User: The target is a bacterial short chain dehydrogenase: MSKAGEKVALITGGSSGIGLATAKKLSALGYTVVISGRDLAKLEEAKKEFPASALLPFLIPADVSEEQQVKQLVEETISKFGRIDLVFAAAGVSMRAPFEESKIDAIEQLMKVNFFGVLYLLHHVLPFLKKTKGSFVAMSSLTGKRGVPEYSIYGASKFAIQGLLDSVRMEVDRDGVHIGVISTGFIDTPLRQRILGGDGKVLDKNPVLPFRLWPLEKCMEVVMKVITKRQRDAIFPGFIRPLLGFDPINFGRMGDRYLKKRFGYQK

The starting binder is a nanobody: QLQLVESGGGLVQAGGSMRLSCAASGFSSNFPMGWHRQAPGKQRELVAKIGSRYAEYDDSVKGRFTISRDNTKNTVYLQMNSLKVEDTAVYYCAAVLLIDGEIKEYWGQGTQVTVSS

Modelled complex:
């Protein structure tokens, strides 16, 4: 039996998009991979996207907005494999709506998924990551680095992830635990990516984006580098990083003007 | 340069046993490997595969075949017991790796296993 010393990856949001792409690449690197998401049927479909000769992921359905389900997800992973070496937190929902149109219950649910889902996962997995000197990597957004019109609630959830993980990083560096945050623009993912309106319902049609969609595979180059090189923070596309650094110099005025024009809020 | 070389095939009587080997050269990492087989006129099908922690088997071979690996030699073995005529096929070793950010599958040349009644 050859189970000692093998690496285990746990991926939330693993049934589609960046989470699934990450799971497939980690399997090819020899990780035992657990993918999680709310919908078991979608997890079964995602399993079919692995090459025939690849190790298939283990599937554990869980709703990350429910702390007890996240606790059970971590416990079940540990019970089956005895360790966790990497957690990739990619579960999330997107919302685009003017703030005044956003209903409080939709706001609260978004925060439970996007922020608390990461918080619950980190809280329950951290003791095991200390034992393996492992990694916790979370998907954030450029809207978590700089406010953007119509993304106030979504952006707030991503700012919160950044703040949480920046603080925890300093606390656990001495334990050898890697904390990574990946902030991306709009990534071209399958049409099954759905955006919520202010009422919490999936929009009937995708809104017109004032920005380019970036290729998933280019995004994955950044994701895999954060994982394999244990980088603390990454921005995709990378040319945005200096723009974010200069934005505060003019108190955000130039950035505000640009974004207001792009979203139709000038004048 | 990654190469997968199978060995150990041949002729065996039904009910007998045989051990296949697959040596991987050009890599030193522990990556997923496995065995597939292709009978004449049929599609290639999975037999068994092994990662670092566990093995997976096709239902048709469970309890009769055992996959194992020796990481010091980068070699994967398939122990085939209680062989049946329907196990007759070309057996291929395969590996899955991440090369330059892309998932790649590599296949050996295959080794013939013939089970006579």
């Amino acid at each position: 039996m050859s189970k000692a010393g093998e690496k285990v990856a746990l991926i939330t949001g693993g049934s589609s998009g960046i989470g699934l792409a990450t799971a497939k690449k980690l399997s090819a690197l020899g990780y035992t991979v657990v993918i999680s998401g709310r919908d078991l049927a979608k997890l079964e479909e995602a399993k079919k996207e692995f090459p025939a000769s690849a190790l298939l992921p283990f599937l554990i359905p869980a709703d990350v907005s429910e702390e007890q389900q996240v606790k059970q997800l971590v416990e079940e992973t540990i019970s089956k494999f005895g360790r966790i070496d990497l957690v990739f937190a990619a579960a999330g929902v997107s919302m685009r709506a003017p703030f005044e149109e956003s209903k409080i219950d939709a706001i609260e649910q978004l925060m439970k998924v996007n922020f608390f889902g990461v918080l619950y996962l980190l809280h329950h997995v951290l003791p095991f990551l200390k034992k393996t000197k492992g990694s916790f990597v979370a998907m954030s957004s450029l809207t978590g680095k700089r406010g953007v019109p119509e993304y106030s609630i979504y952006g707030a959830s991503k700012f919160a992830i950044q703040g949480l993980l920046d603080s925890v990083r300093m606390e656990v560096d001495r334990d050898g635990v890697h904390i990574g945050v990946i902030s991306t623009g709009f990534i071209d993912t399958p049409l099954r990516q759905r955006i919520l309106g202010g009422d919490g319902k999936v929009l009937d049609k995708n809104p017109v984006l004032p920005f380019r969609l970036w290729p998933l595979e280019k995004c994955m180059e950044v994701v895999m580098k954060v994982i394999t090189k244990r980088q603390r923070d990454a921005i995709f596309p990378g040319f945005i990083r200096p723009l974010l650094g200069f934005d505060p110099i003019n108190f955000g005025r130039m950035g505000d003007r640009y974004l207001k024009k792009r979203f139709g809020y000038q004048k | 340069q990654l190469q997968l070389v199978e060995s150990g095939g041949g002729l065996v009587q039904a009910g007998g046993s045989m051990r296949l080997s697959c040596a991987a050269s050009g890599f030193s990492s522990n990556f997923p490997m496995g065995w597939h087989r292709q009978a004449p006129g049929k599609q290639r099908e999975l037999v068994a595969k092994i990662g670092s922690r566990y093995a997976e088997y096709d239902d048709s071979v469970k309890g009769r075949f055992t996959i194992s690996r020796d990481n010091t030699k980068n070699t994967v073995y398939l122990q085939m017991n209680s062989l049946k005529v329907e196990d007759t096929a070309v057996y291929y070793c395969a590996a899955v790796l991440l090369i330059d950010g892309e998932i790649k599958e590599y296949w050996g040349q295959g080794t013939q296993v013939t089970v006579s009644s």

Where does it sit?

Advisor: The modelled site spans the target helix carrying Lys24, Lys25, Ala28 and Leu29, plus loops around Glu6, Gly30 and Pro51 to Leu56. Numbering is sequential along each chain, with no antibody scheme. Structures and outcomes alike come from prediction, and none is measured.

User: With that design as the baseline, what does leucine 98 to lysine do?

Advisor: Leu98, in CDR3, rests against target Lys25 and Leu29. Computed binding goes down sharply. The variant has no reliable pose, but a positive charge plausibly suits neither neighbor.

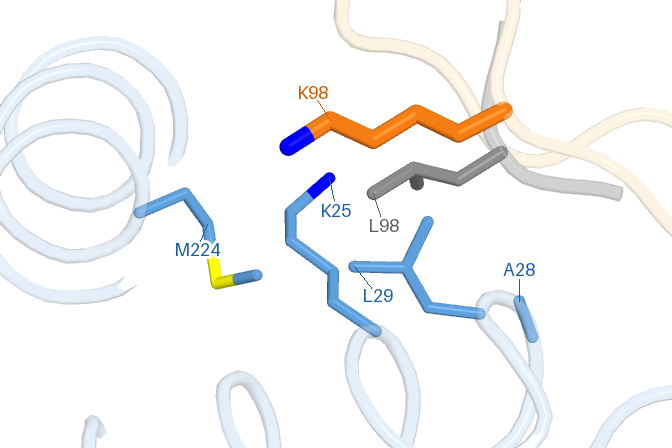
Leucine 98 to lysine near target Lys25 and Leu29, with the old side chain gray, the new one orange and target residues blue. The close-ups each come from a single predicted structure, whose polar contacts are dashed; the description keeps to bonds found in a majority of the models.

User: And serine 52 to proline?

Advisor: Ser52, in CDR2, lies against target Glu6. Predicted binding is essentially unchanged, so serine stays. Proline only grazes target Glu6, Gly30 and Leu55, apparently adding little.

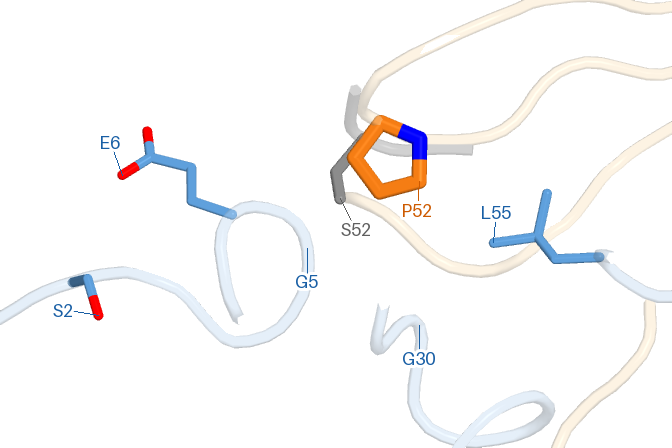
Serine 52 to proline, beside target Glu6, Gly30 and Leu55.

User: What about isoleucine 103 to glutamine?

Advisor: Ile103, in CDR3, covers target Lys24, Lys25 and Ala28. Predicted affinity falls steeply, and no dependable pose emerges. The alanine and the lysines' hydrocarbon stems may prefer a nonpolar partner.

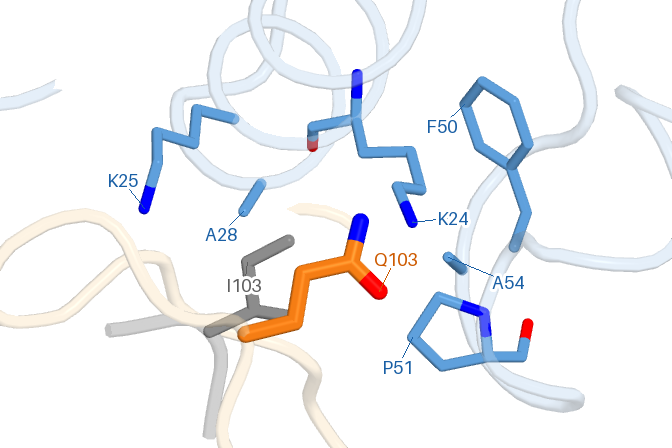
Isoleucine 103 to glutamine, overlaid on the baseline pose by target Lys24, Lys25 and Ala28.

User: How does glycine 51 to isoleucine fare?

Advisor: Gly51, in CDR2, just brushes target Leu55. The variant scores far below the baseline and cannot be placed with confidence. There may be too little room for a bulky side chain.

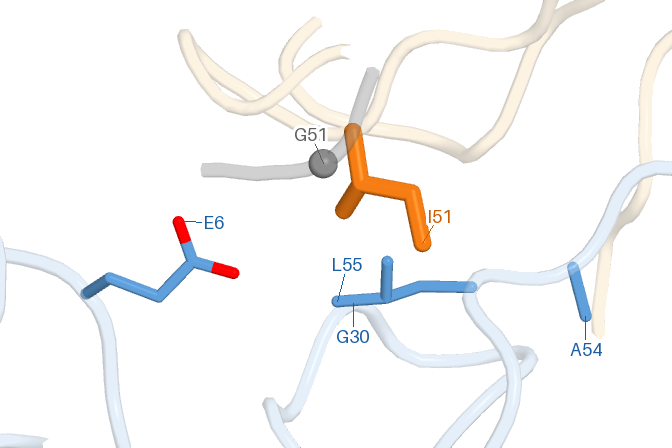
Glycine 51 to isoleucine, near target Glu6, Gly30 and Leu55.

User: What if the mutation is isoleucine 103 to leucine?

Advisor: The isoleucine again starts against target Lys24, Lys25 and Ala28. Predicted binding is greatly reduced, and the pose is uncertain. Leucine is similarly nonpolar and equal in size, so the position of the branch seems to matter too.

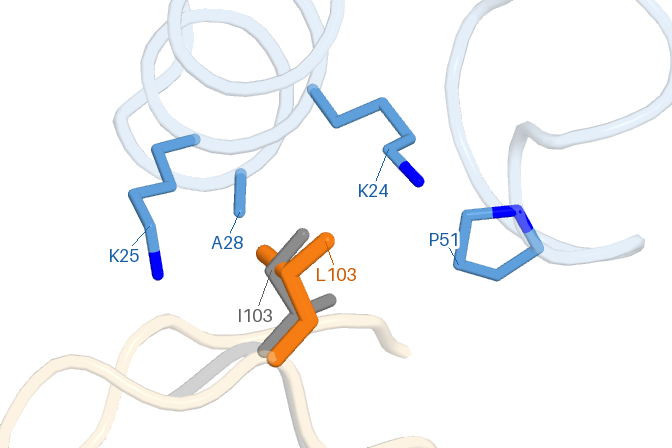
Isoleucine 103 to leucine, with target Lys24, Lys25, Ala28 and Pro51.

User: And asparagine 30 to phenylalanine?

Advisor: Asn30, in CDR1, skims target Leu29 and Gly30. Computed binding stays about level, and asparagine is retained. The ring lies against target Gly5 and Gly30, but that contact brings no evident benefit.

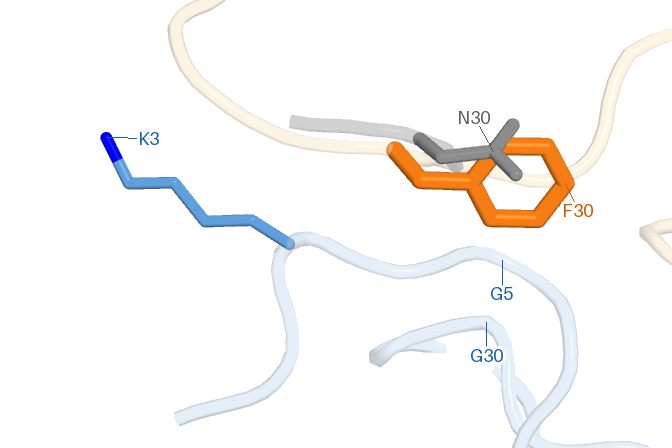
Asparagine 30 to phenylalanine, near target Lys3, Gly5 and Gly30.

User: What happens with tyrosine 54 to arginine?

Advisor: Tyr54, in CDR2, leans on target Phe58. Predicted affinity rises sharply, and this becomes the baseline. Arginine reaches across target Leu55, Phe58 and Phe81, perhaps because its long stem and flat, charged tip suit aliphatic and aromatic neighbors respectively.

Elsewhere, binder Pro32 gains contact with target Ala28 and Ala54, and binder His36 gains a hydrogen bond to target Ser53. Binder Glu105 loses its contact with target Pro51.

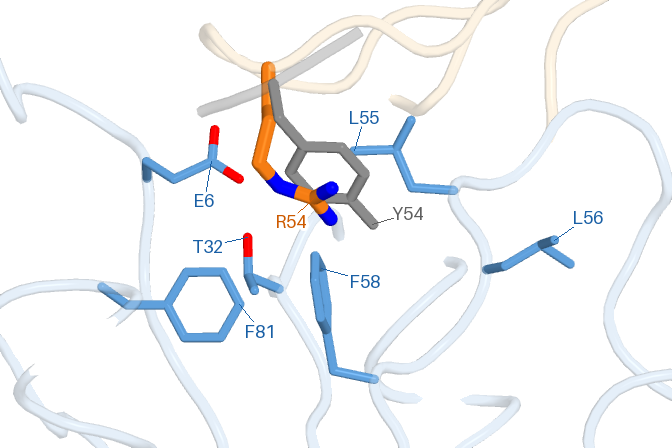
Tyrosine 54 to arginine, among target Leu55, Phe58 and Phe81.

User: From there, what about arginine 54 to leucine?

Advisor: Arg54 spans target Leu55, Phe58 and Phe81. This step scores far below the baseline, so arginine stays. Leucine keeps only Phe81, suggesting that it lacks the reach. Binder Glu56 also loses its hydrogen bond to the target's Leu56 backbone, and binder Ile103 parts from target Pro51.

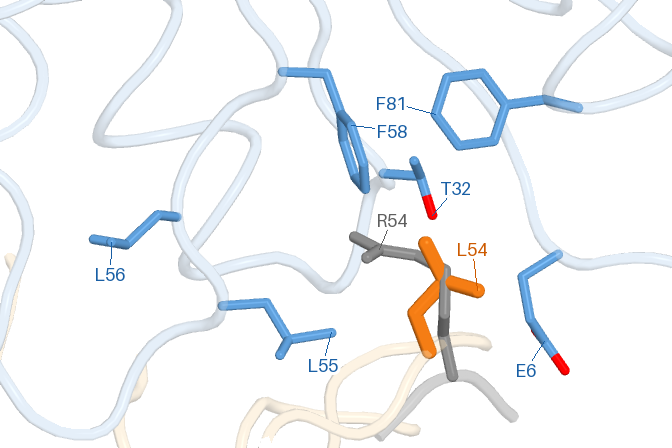
Arginine 54 to leucine, with target Leu55, Leu56, Phe58 and Phe81.

User: And valine 96 to serine?

Advisor: Val96, in CDR3, nestles against target Ala28, Pro51 and Ser53. Computed binding goes down a long way. Serine makes only glancing contacts, probably leaving this spot underfilled. Binder His36 loses its hydrogen bond to target Ser53, although binder Glu105 gains one to the target's Ala52 backbone.

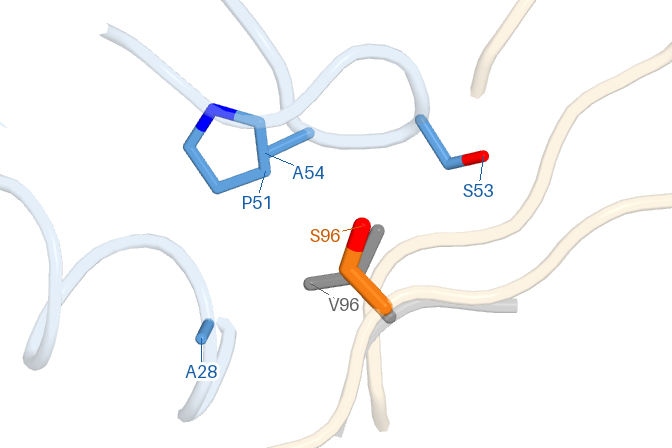
Valine 96 to serine, facing target Ala28, Pro51, Ser53 and Ala54.

User: What does arginine 53 to aspartate do?

Advisor: In this baseline, Arg53 of CDR2 hardly meets target Lys3 and Glu6. Predicted binding is about unchanged, and the mutation is not kept. The aspartate's backbone hydrogen-bonds to target Glu6, and binder Arg54 gains a hydrogen bond to target Thr32. Repulsion between the aspartate and Glu6 may cancel those gains.

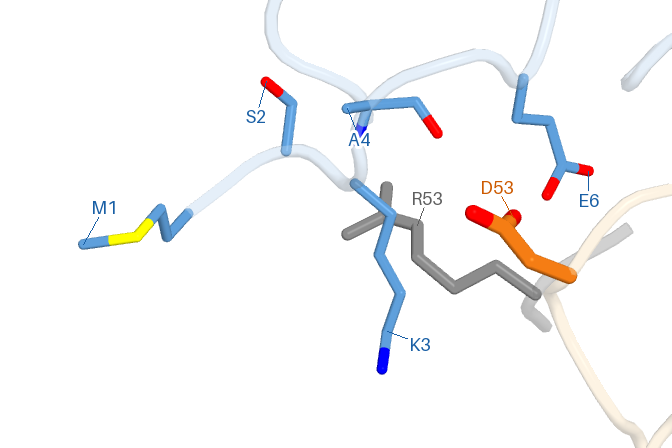
Arginine 53 to aspartate, near target Lys3 and Glu6.

User: How about proline 32 to tyrosine?

Advisor: Pro32, in CDR1, sits against target Ala28, Gly30 and Ala54. Predicted affinity falls heavily, with no trustworthy pose. A large ring probably cannot fit where the binder approaches such small residues.

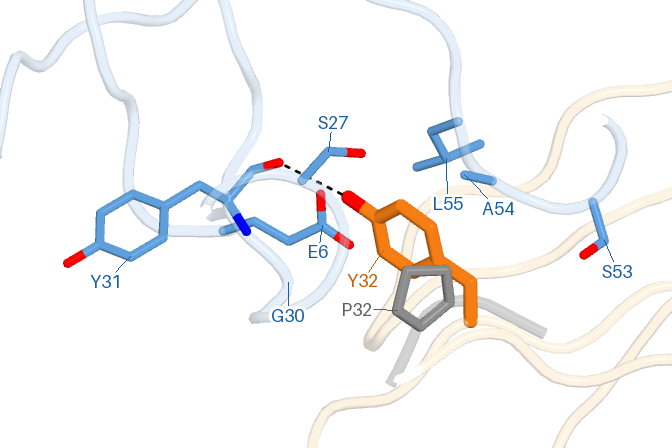
Proline 32 to tyrosine, beside target Gly30, Ala54 and Leu55.

User: And isoleucine 103 to aspartate?

Advisor: Ile103 now touches target Pro51 as well as Lys24, Lys25 and Ala28. The variant scores far below the baseline, and its placement is unresolved. An acid could in principle pair with the lysines, but the glutamine, leucine and aspartate results together suggest that isoleucine's nonpolar shape matters more.

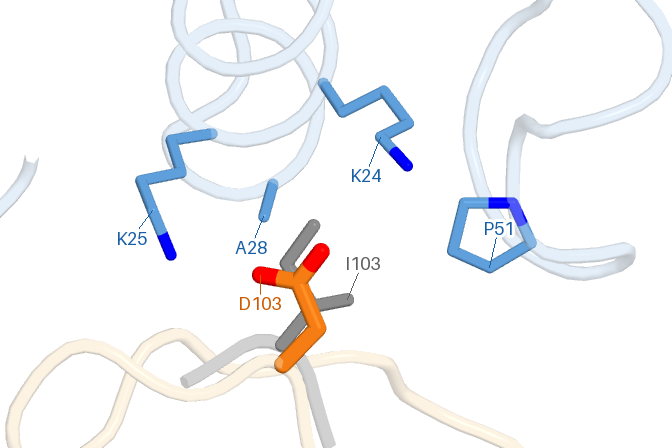
Isoleucine 103 to aspartate, by target Lys24, Lys25, Ala28 and Pro51.

User: What comes of serine 52 to arginine?

Advisor: Ser52 contacts target Glu6 and hydrogen-bonds to it through its own backbone. Predicted binding is improved, so Arg52 joins Arg54 in the baseline. The new arginine keeps those contacts and adds target Gly5, while binder Arg54 gives up target Phe81 and hydrogen-bonds to target Thr32. Extra reach and a positive charge near Glu6, which neither serine nor proline offers, may explain the gain.

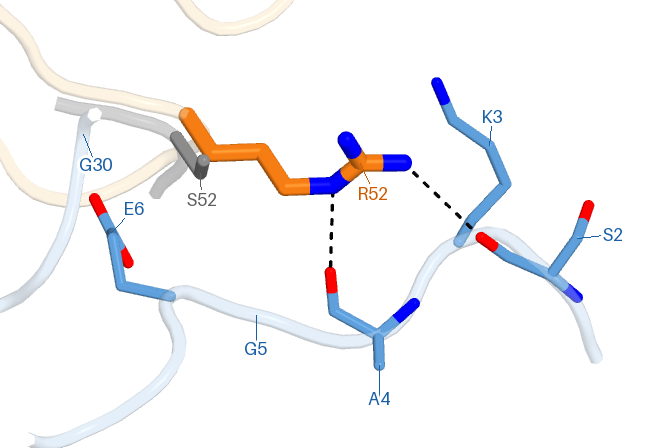
Serine 52 to arginine, alongside target Ala4, Gly5 and Glu6.

User: And phenylalanine 31 to asparagine?

Advisor: Phe31, in CDR1, makes only faint contact with target Ala28. Computed binding goes up, and the mutation is carried forward. Asparagine touches Ala28 just as faintly, so the contacts do not explain this result.

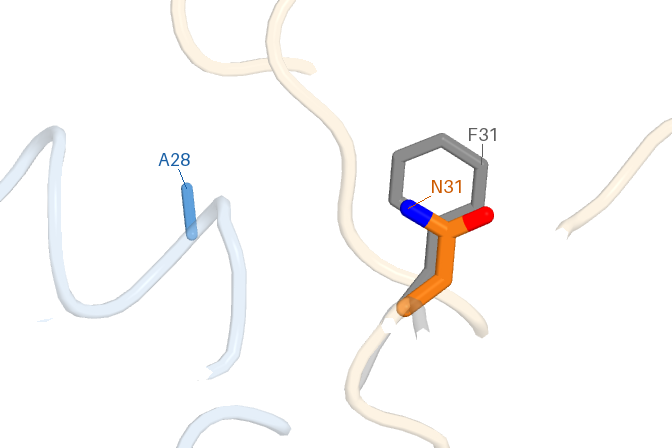
Phenylalanine 31 to asparagine, near target Ala28.

User: On this baseline, what does glycine 51 to isoleucine do?

Advisor: Gly51 lightly touches target Glu6 and Leu55. Predicted binding is again strongly reduced, so glycine stays. Isoleucine presses on target Gly30 and Leu55, but binder Arg52 loses its hydrogen bond to the target's Ala4 backbone, along with its packing and hydrogen bond at Glu6. The added bulk seems to displace its neighbor.

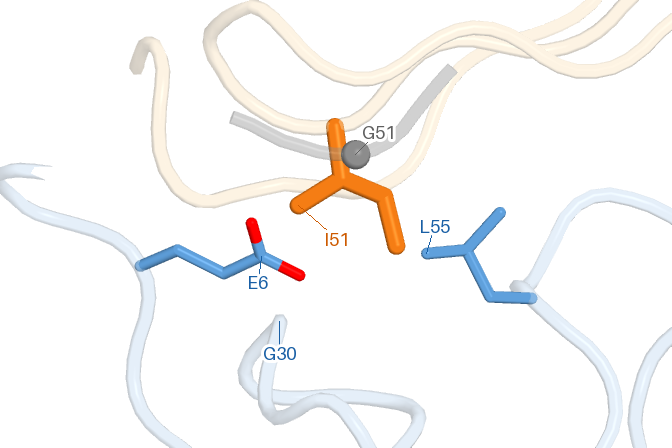
Glycine 51 to isoleucine, with target Glu6, Gly30 and Leu55.

User: Which design ranks highest overall?

Advisor: The one combining tyrosine 54 to arginine, serine 52 to arginine and phenylalanine 31 to asparagine. It scores far above the start, with a confidently predicted interface.

Its sequence is: QLQLVESGGGLVQAGGSMRLSCAASGFSSNNPMGWHRQAPGKQRELVAKIGRRRAEYDDSVKGRFTISRDNTKNTVYLQMNSLKVEDTAVYYCAAVLLIDGEIKEYWGQGTQVTVSS

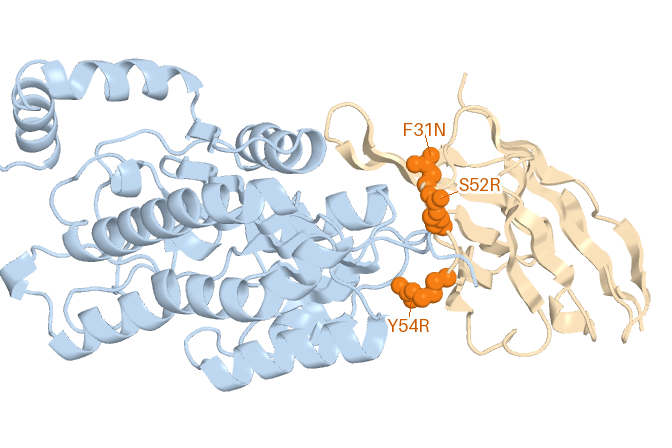
The whole final complex, with the target pale blue, the binder pale orange and side chains that differ from the start as orange spheres.

User: What does this target want from a binder?

Advisor: Along the target helix, the predictions favor closely fitting nonpolar side chains: binder Pro32, Val96, Leu98 and Ile103. In CDR2 they favor long, positive ones, with Arg52 by target Ala4 and Glu6, and Arg54 by target Thr32 and Leu55. They also prefer asparagine to phenylalanine at binder position 31, for unclear reasons.

Binder His36, Lys49, Glu56 and Glu105 hydrogen-bond to the target loop from Ala52 to Leu56, and the backbone of binder Gly101 to target Lys25, though no step tests them. Binder positions 30 and 53 tolerate the substitutions tried.

The predictions argue against bulk at binder positions 32 and 51, serine at 96, lysine at 98 and leucine at 54. They also disfavor every replacement tried for Ile103, even one as similar as leucine.